How can a small protein grip a surface that is both greasy and positively charged? This site on an HNH nuclease from Micrococcales mixes aromatic rings with many arginines, so a binder must cover nonpolar surface while accommodating charged groups that would otherwise sit in water. None of these binders has been made or tested, and all structures and outcomes are computed.

Target sequence: MASDPRRANSTKRDRLKRRVWREENVCHLCGQWVDKRLPRYLPGSPTLDELVPISFGGSPFERENVRLCHFWCNRVRGTSPVSMARERLTNPPPRFGADGQRISTELEPVSSRSWLG

Starting binder: PISKEEFEKVVVAMYELFKEYGFIKNESEKEEFIDDLIRDMRKMGEIESDEDAAEHREVARRALAQ

The predicted pose of the binder on its target:
Amino acid sequence: MASDPRRANSTKRDRLKRRVWREENVCHLCGQWVDKRLPRYLPGSPTLDELVPISFGGSPFERENVRLCHFWCNRVRGTSPVSMARERLTNPPPRFGADGQRISTELEPVSSRSWLG
Amino acid sequence: PISKEEFEKVVVAMYELFKEYGFIKNESEKEEFIDDLIRDMRKMGEIESDEDAAEHREVARRALAQ
Repeated sequence: MASDPRRANSTKRDRLKRRVWREENVCHLCGQWVDKRLPRYLPGSPTLDELVPISFGGSPFERENVRLCHFWCNRVRGTSPVSMARERLTNPPPRFGADGQRISTELEPVSSRSWLG
Repeated sequence: PISKEEFEKVVVAMYELFKEYGFIKNESEKEEFIDDLIRDMRKMGEIESDEDAAEHREVARRALAQ
């Protein structure tokens, strides 16, 4: 007998995730590189985003309907249209440090006069 | 599965960012943020039952009550 339908769905999702990780390198919403080595659930961590929501007939298990995304960008999009999310997430795009945390713009740091550092 | 301790850290960090960017302005939006995060973690297999989801929801509510 099947033990838990949610476990079966998580296995399909996990397999799809591994395929997307292999095939894509940038967040489809913000256009910035995604570091697949980050531990889960940091703002910069990789996750999956659905192009077409389930309510509009999209499948969370079909490769053609999922894309690589930062966890933060995915949360910002929520259920909004991709075009709205992209507009919000490319002007300016978010930045993430090597530790996966959101960082503010580096355009005017306190060390802007230090050209060597 | 995600521990309650790890979940709390994720919730607080993400909530603070969402508030900073103006995405959460009222209690309804806070509840939607919590619900969406839990739903995502159920899809990933980190939260496995309705009871576990209810416990994680209470952790989030308590952590974000400030």

Every mutation is in the binder. Each step modifies the running best, initially the starting binder, and is compared with it.

## Step 1

Problem: What follows from tyrosine in place of Lys43, leucine in place of Glu46, glutamine in place of Glu48 and aspartate in place of Ser49?

Solution: The set is predicted to diminish binding greatly, with no reliable pose. Lys43 had formed a salt bridge with the target's Glu50, and Glu46 with its Arg40. Neutral replacements cannot do this, which may explain the loss.

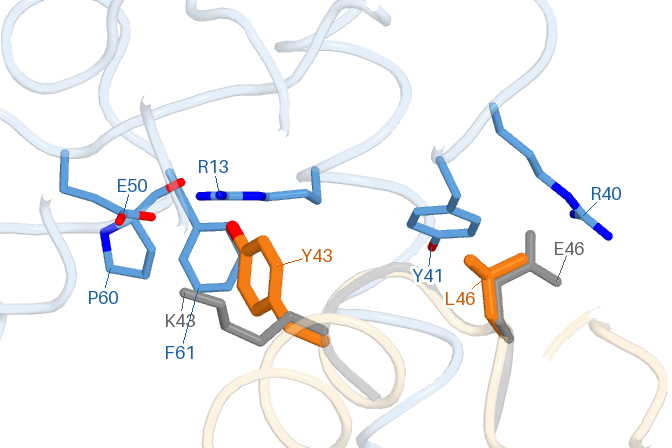
Tyr43 and Leu46 overlaid on the earlier pose near target Arg13, Arg40, Tyr41 and Glu50, with old side chains gray, new ones orange and target residues blue. Only one of the repeated predictions is pictured each time, with dashes for its possible hydrogen bonds; the description keeps to bonds found in a majority of the models.

## Step 2

Problem: What about asparagine in place of Glu6, tyrosine in place of Arg42, and alanine in place of both Glu46 and Glu48?

Solution: Predicted binding diminishes sharply, and the pose is uncertain. Glu6 and Glu46 both paired with the target's Arg40. Losing them together may outweigh any relief from removing Arg42's positive charge near the target's Arg6.

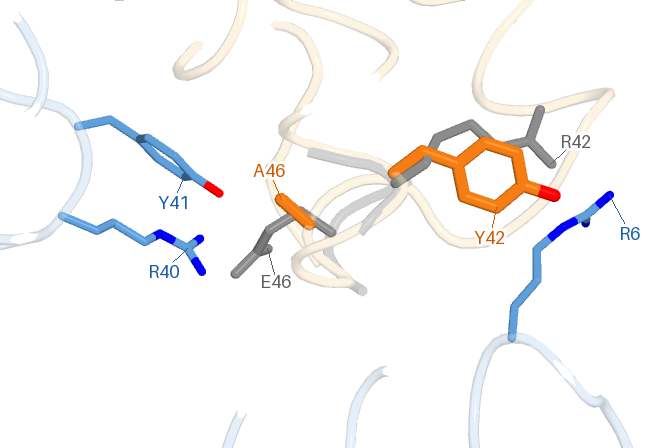
Ala46 and Tyr42 overlaid on the earlier pose near target Arg6, Arg40 and Tyr41.

## Step 3

Problem: How does glutamate in place of Met44, in helix 2, fare?

Solution: It is predicted to boost binding greatly. Methionine only grazed the target's Arg13 and Tyr41, whereas glutamate forms salt bridges with its Arg13 and Lys17. A negative charge apparently suits these basic helix residues. This becomes the running best.

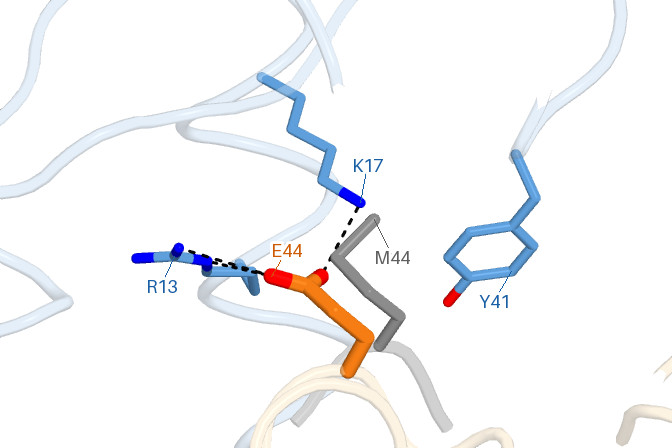
Glu44 with target Arg13, Lys17 and Tyr41.

## Step 4

Problem: What comes of glutamine in place of Val10, threonine in place of Phe23, phenylalanine in place of Leu37 and aspartate in place of Glu48?

Solution: Together they are predicted to diminish binding greatly. Gln10 gains a hydrogen bond to the target's Arg40 backbone but leaves its Phe71. Thr23 gives up the ring's packing against target Trp72 and Val76, and binder Tyr21 loses target Arg102. Reduced nonpolar cover is a plausible cause.

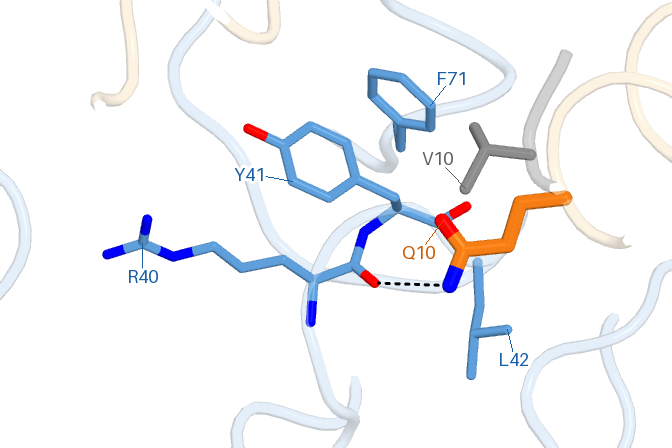
Gln10 with target Arg40, Tyr41, Leu42 and Phe71.

## Step 5

Problem: What happens with tyrosine in place of Phe18, methionine in place of Phe23, asparagine in place of Asp36 and alanine in place of Glu48?

Solution: Binding is expected to diminish markedly. Tyr18 trades the target's Arg75 and Val76 for its Trp72, Met23 retains only its Arg88, and position 36 loses a backbone hydrogen bond with Arg75. The hold on this target helix seems to loosen.

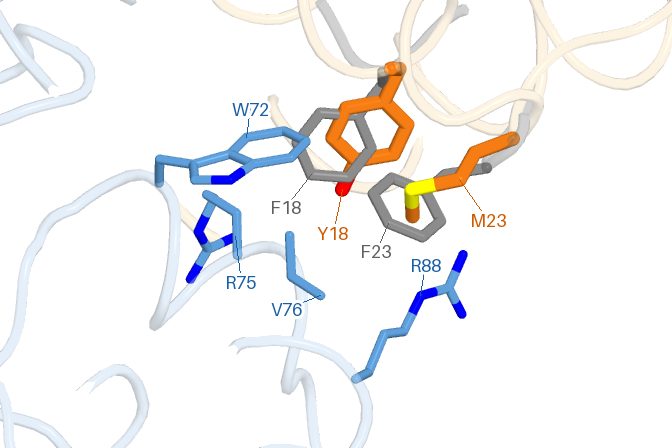
Tyr18 and Met23 with target Trp72, Arg75, Val76 and Arg88.

## Step 6

Problem: What does phenylalanine in place of Met41 do?

Solution: Predicted binding is essentially unchanged. The helix 2 ring keeps methionine's contact with the target's Tyr41 and also reaches its Phe71. Either hydrophobic side chain appears adequate, and methionine stays.

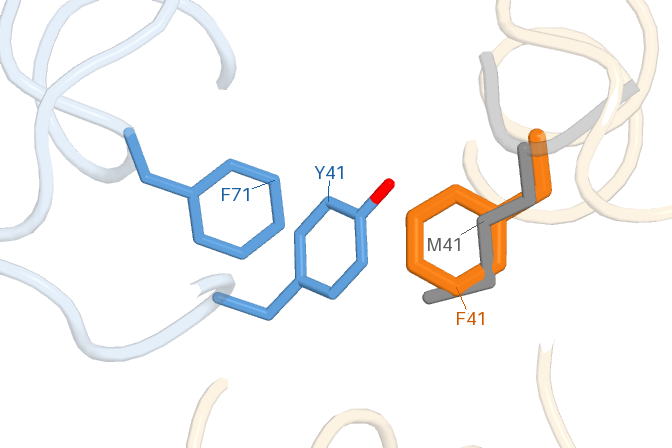
Binder Phe41 with target Tyr41 and Phe71.

## Step 7

Problem: How about phenylalanine in place of Leu17 and arginine in place of Ser49?

Solution: The pair is predicted to diminish binding strongly. In helix 1, Phe17 keeps the target's Trp72 and Arg102 but exchanges its Pro43 for Ser104. Arg49 finds no lasting partner. A poorly fitting ring or extra positive charge could be responsible.

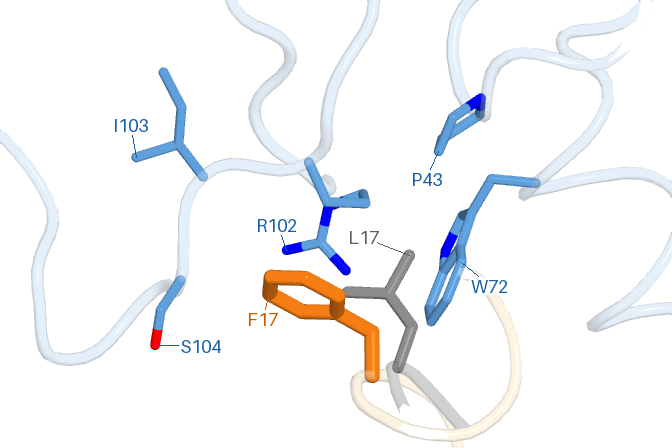
Phe17 with target Pro43, Trp72, Arg102, Ile103 and Ser104.

## Step 8

Problem: What results from tyrosine in place of both Met14 and Lys43?

Solution: Modelled binding diminishes greatly. Tyr14 adds hydrogen bonds to the target backbone at Tyr41 and Leu42, but the binder shifts, parting its Val10 from target Phe71 and its Leu17 from target Arg102. Tyr43 forfeits the salt bridge to target Glu50. The new bonds seem insufficient compensation.

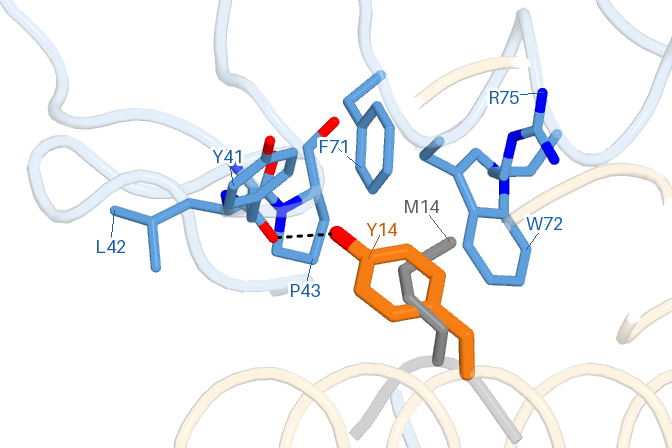
Tyr14 with target Tyr41, Leu42, Pro43, Phe71, Trp72 and Arg75.

## Step 9

Problem: What is the effect of tyrosine in place of Glu44 and aspartate in place of Glu46?

Solution: They are predicted to diminish binding. Asp46 preserves the loop's salt bridge to the target's Arg40. Tyr44 packs against and hydrogen-bonds to the target's Arg13 but cannot pair charges with it or Lys17, making this the likelier cost.

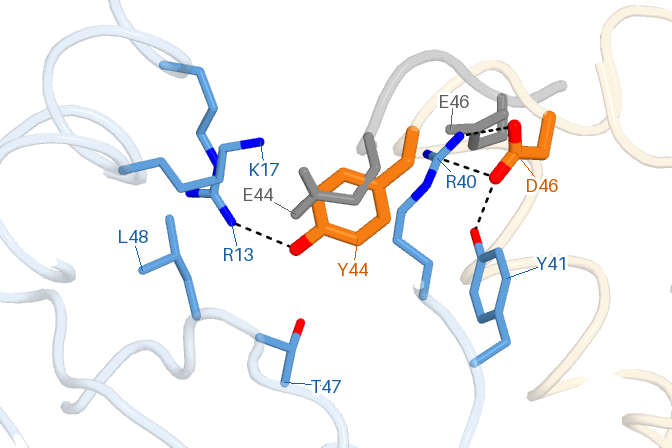
Tyr44 and Asp46 with target Arg13, Lys17, Arg40 and Tyr41.

## Step 10

Problem: How does the binder fare with isoleucine in place of Val12, glutamine in place of both Met14 and Lys43, and histidine in place of Glu44?

Solution: Predicted binding diminishes steeply, and no dependable pose emerges. Met14 had rested against the target's Phe71, Trp72 and Arg75, while Lys43 and Glu44 supplied salt bridges. Disturbing both regions may be too much.

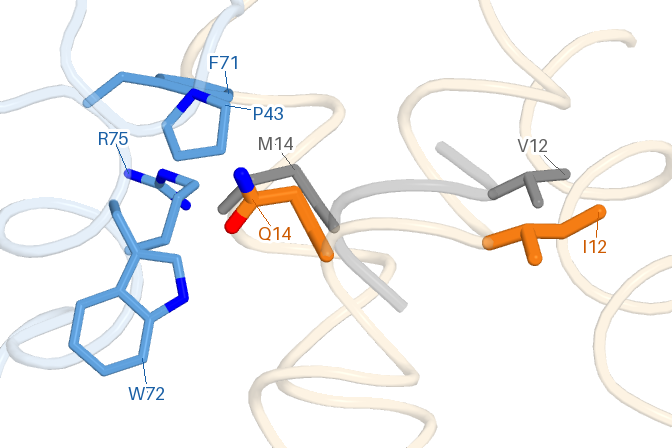
Gln14 and Ile12 with target Pro43, Phe71, Trp72 and Arg75.

## Step 11

Problem: What follows from phenylalanine in place of Met14, aspartate in place of Glu48, alanine in place of Ser49 and glutamine in place of Asp50?

Solution: These are predicted to diminish binding greatly, leaving the pose in doubt. Of the replaced residues, only Met14 touched the target consistently. As with tyrosine, a rigid ring may fit badly there, though neither is tried alone.

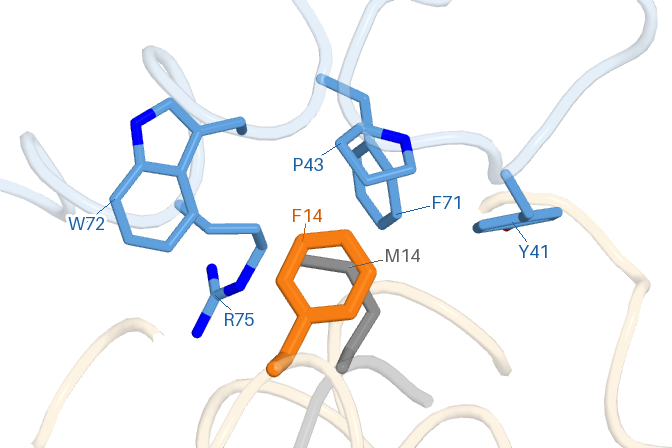
Phe14 with target Tyr41, Pro43, Phe71, Trp72 and Arg75.

## Step 12

Problem: What about valine in place of Leu17 and aspartate in place of Phe18, Glu44 and Glu46?

Solution: Binding is expected to diminish substantially. Val17 no longer reaches the target's Pro43, and Asp18 swaps packing on its Arg75 and Val76 for a hydrogen bond to Trp72. Asp44 pairs with target Lys17 and Arg40 but misses Arg13. Shorter side chains probably cover the site less well.

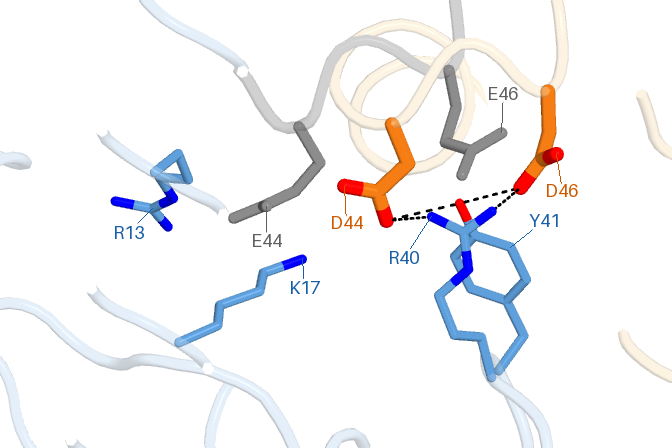
Asp44 and Asp46 with target Arg13, Lys17, Arg40 and Tyr41.

## Step 13

Problem: What do lysine in place of Glu16 and serine in place of Asp36 bring?

Solution: The pair is predicted to boost binding. In helix 2, Ser36 keeps the backbone hydrogen bond with the target's Arg75 and adds side-chain hydrogen bonding. Position 16 has no persistent target contact before or after, so serine is the likelier, though unproven, contributor. Both mutations enter the running best.

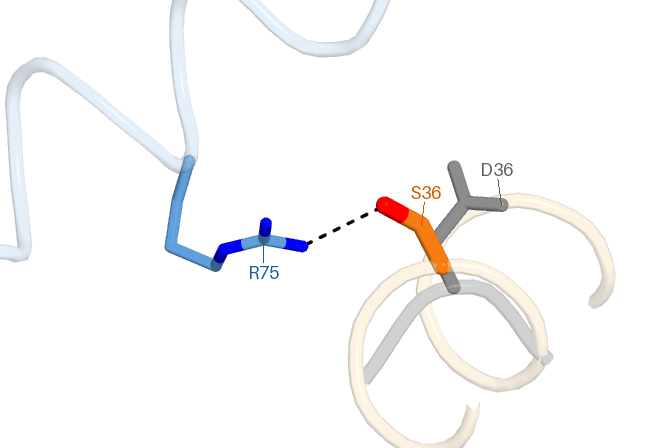
Ser36 with target Arg75.

## Step 14

Problem: What happens with glutamine in place of both Met14 and Glu44?

Solution: Computed binding diminishes greatly, without a trustworthy pose. Glutamine has glutamate's shape but lacks the charge that paired with the target's Arg13 and Lys17. It is also more polar than methionine beside target Phe71 and Trp72. Either change could matter.

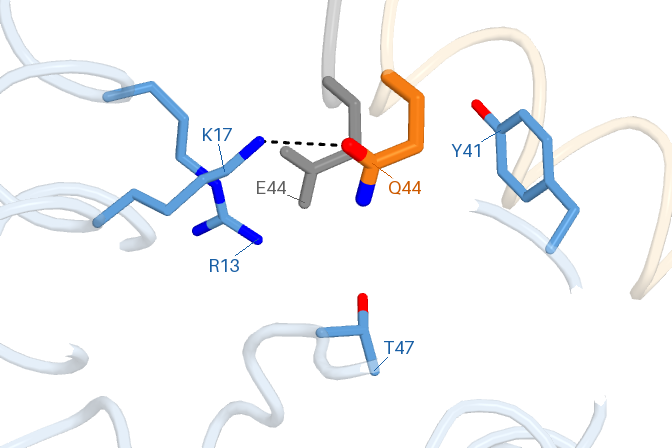
Gln44 with target Arg13, Lys17, Tyr41 and Thr47.

## Step 15

Problem: What does tyrosine in place of Glu44 do on its own?

Solution: It is predicted to diminish binding greatly. Packing against the target's Arg13 survives, but the salt bridges to Arg13 and Lys17 vanish, and neighboring binder Lys43 loses packing against target Arg13, Glu50 and Ile54. Bulk seems no substitute for charge here.

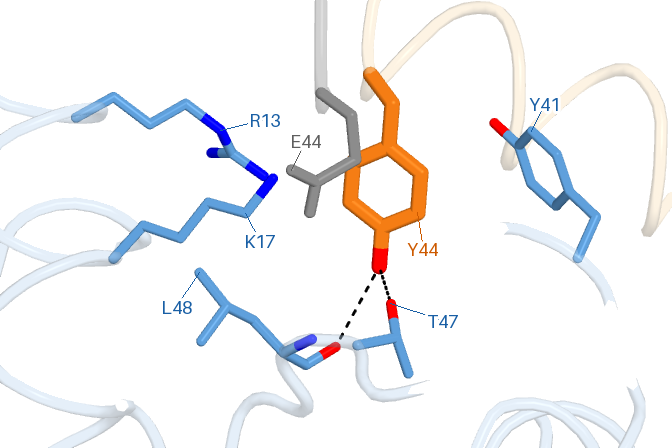
Tyr44 with target Arg13, Lys17, Tyr41, Thr47 and Leu48.

## Step 16

Problem: How does phenylalanine in place of Glu6, in helix 1, fare?

Solution: Predicted binding holds about level. The salt bridge to the target's Arg40 gives way to packing on its Tyr41, while binder Glu44 picks up Arg40, perhaps compensating. The running best keeps Glu6.

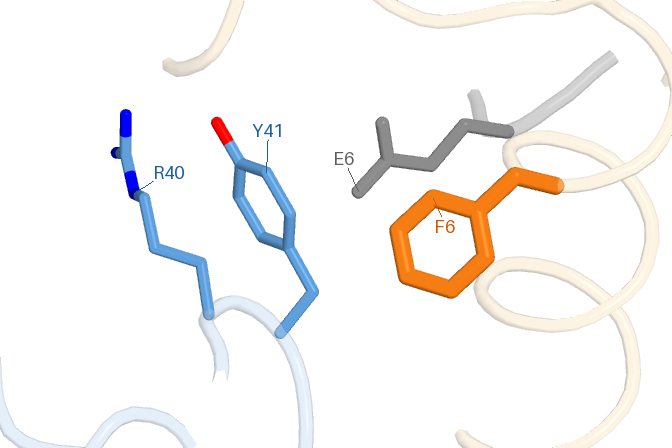
Phe6 with target Arg40 and Tyr41.

## Step 17

Problem: What comes of alanine in place of Val11, glutamate in place of Met14, and phenylalanine in place of both Met41 and Glu48?

Solution: The combination is predicted to boost binding. Glu14 gives up the target's Phe71 and Trp72 but forms a salt bridge with its Arg75, which neutral glutamine could not do. Loop residue Phe48 packs against target Pro5 and Arg6, where glutamate only brushed Arg6. Ala11 makes no lasting contact, and Phe41, which changed little alone, stays against target Tyr41. Positions 14 and 48 are plausible contributors, but neither is isolated. All four mutations are carried forward.

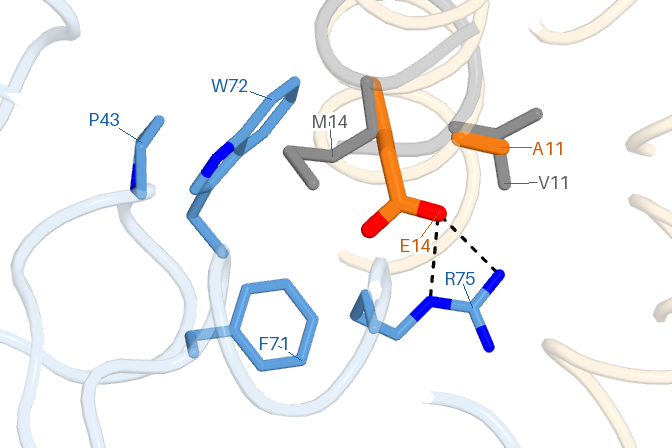
Glu14 and Ala11 with target Pro43, Phe71, Trp72 and Arg75.

## Step 18

Problem: What results from tyrosine in place of Phe18 and aspartate in place of Glu20?

Solution: Predicted binding diminishes sharply. Tyr18 hydrogen-bonds to the target backbone at Arg75 and Val76 but stops packing against Val76, while position 20 remains peripheral. Elsewhere, binder Val10 loses target Tyr41 and binder Phe48 loses target Pro5. The hydroxyl may disturb a close nonpolar fit.

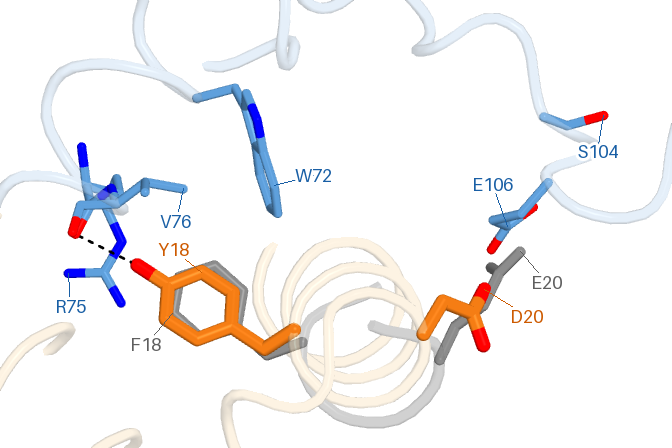
Tyr18 and Asp20 with target Trp72, Arg75, Val76, Ser104 and Glu106.

## What the target wants

The best design comes from step 17 and includes the mutations of steps 3 and 13. It has a confidently modelled interface and is predicted to bind far better than the starting binder.

Final binder: PISKEEFEKVAVAEYKLFKEYGFIKNESEKEEFIDSLIRDFRKEGEIFSDEDAAEHREVARRALAQ

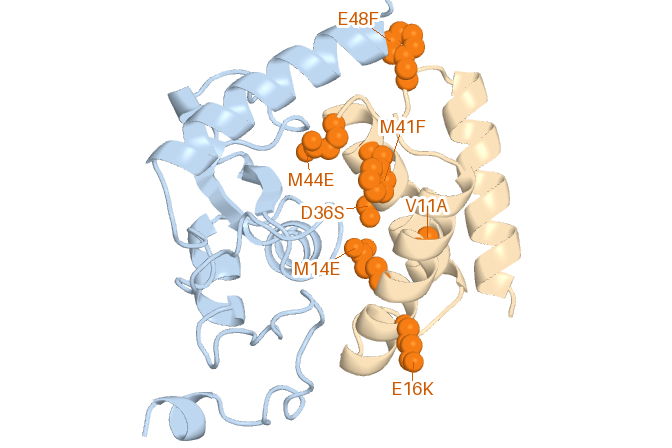
The final complex, with the target pale blue, the binder pale orange and side chains that differ from the start as orange spheres.

The predictions favor nonpolar packing supported by well-placed acids. Binder Leu17, Phe18, Tyr21 and Phe23 surround the target's Trp72 and between them reach its Val76 and Arg102. Binder Val10 and Phe41 cover the target's Tyr41, and methionine serves about equally well at position 41.

The clearest preference is for glutamate at binder position 44, facing the target's Arg13 and Lys17. Binder Glu46 pairs with target Arg40, and binder Lys43 with target Glu50, while position 6 tolerates either glutamate or phenylalanine. With support only from combined mutations, the predictions also favor binder Glu14 and Ser36 beside target Arg75, and binder Phe48 against target Pro5 and Arg6.

They argue against neutralizing position 44 and, more tentatively, against placing a ring or glutamine at 14, resizing Leu17, or putting polar groups at 10, 18 or 23. Added hydrogen bonds repeatedly fail to rescue designs that lose packing or charge pairing.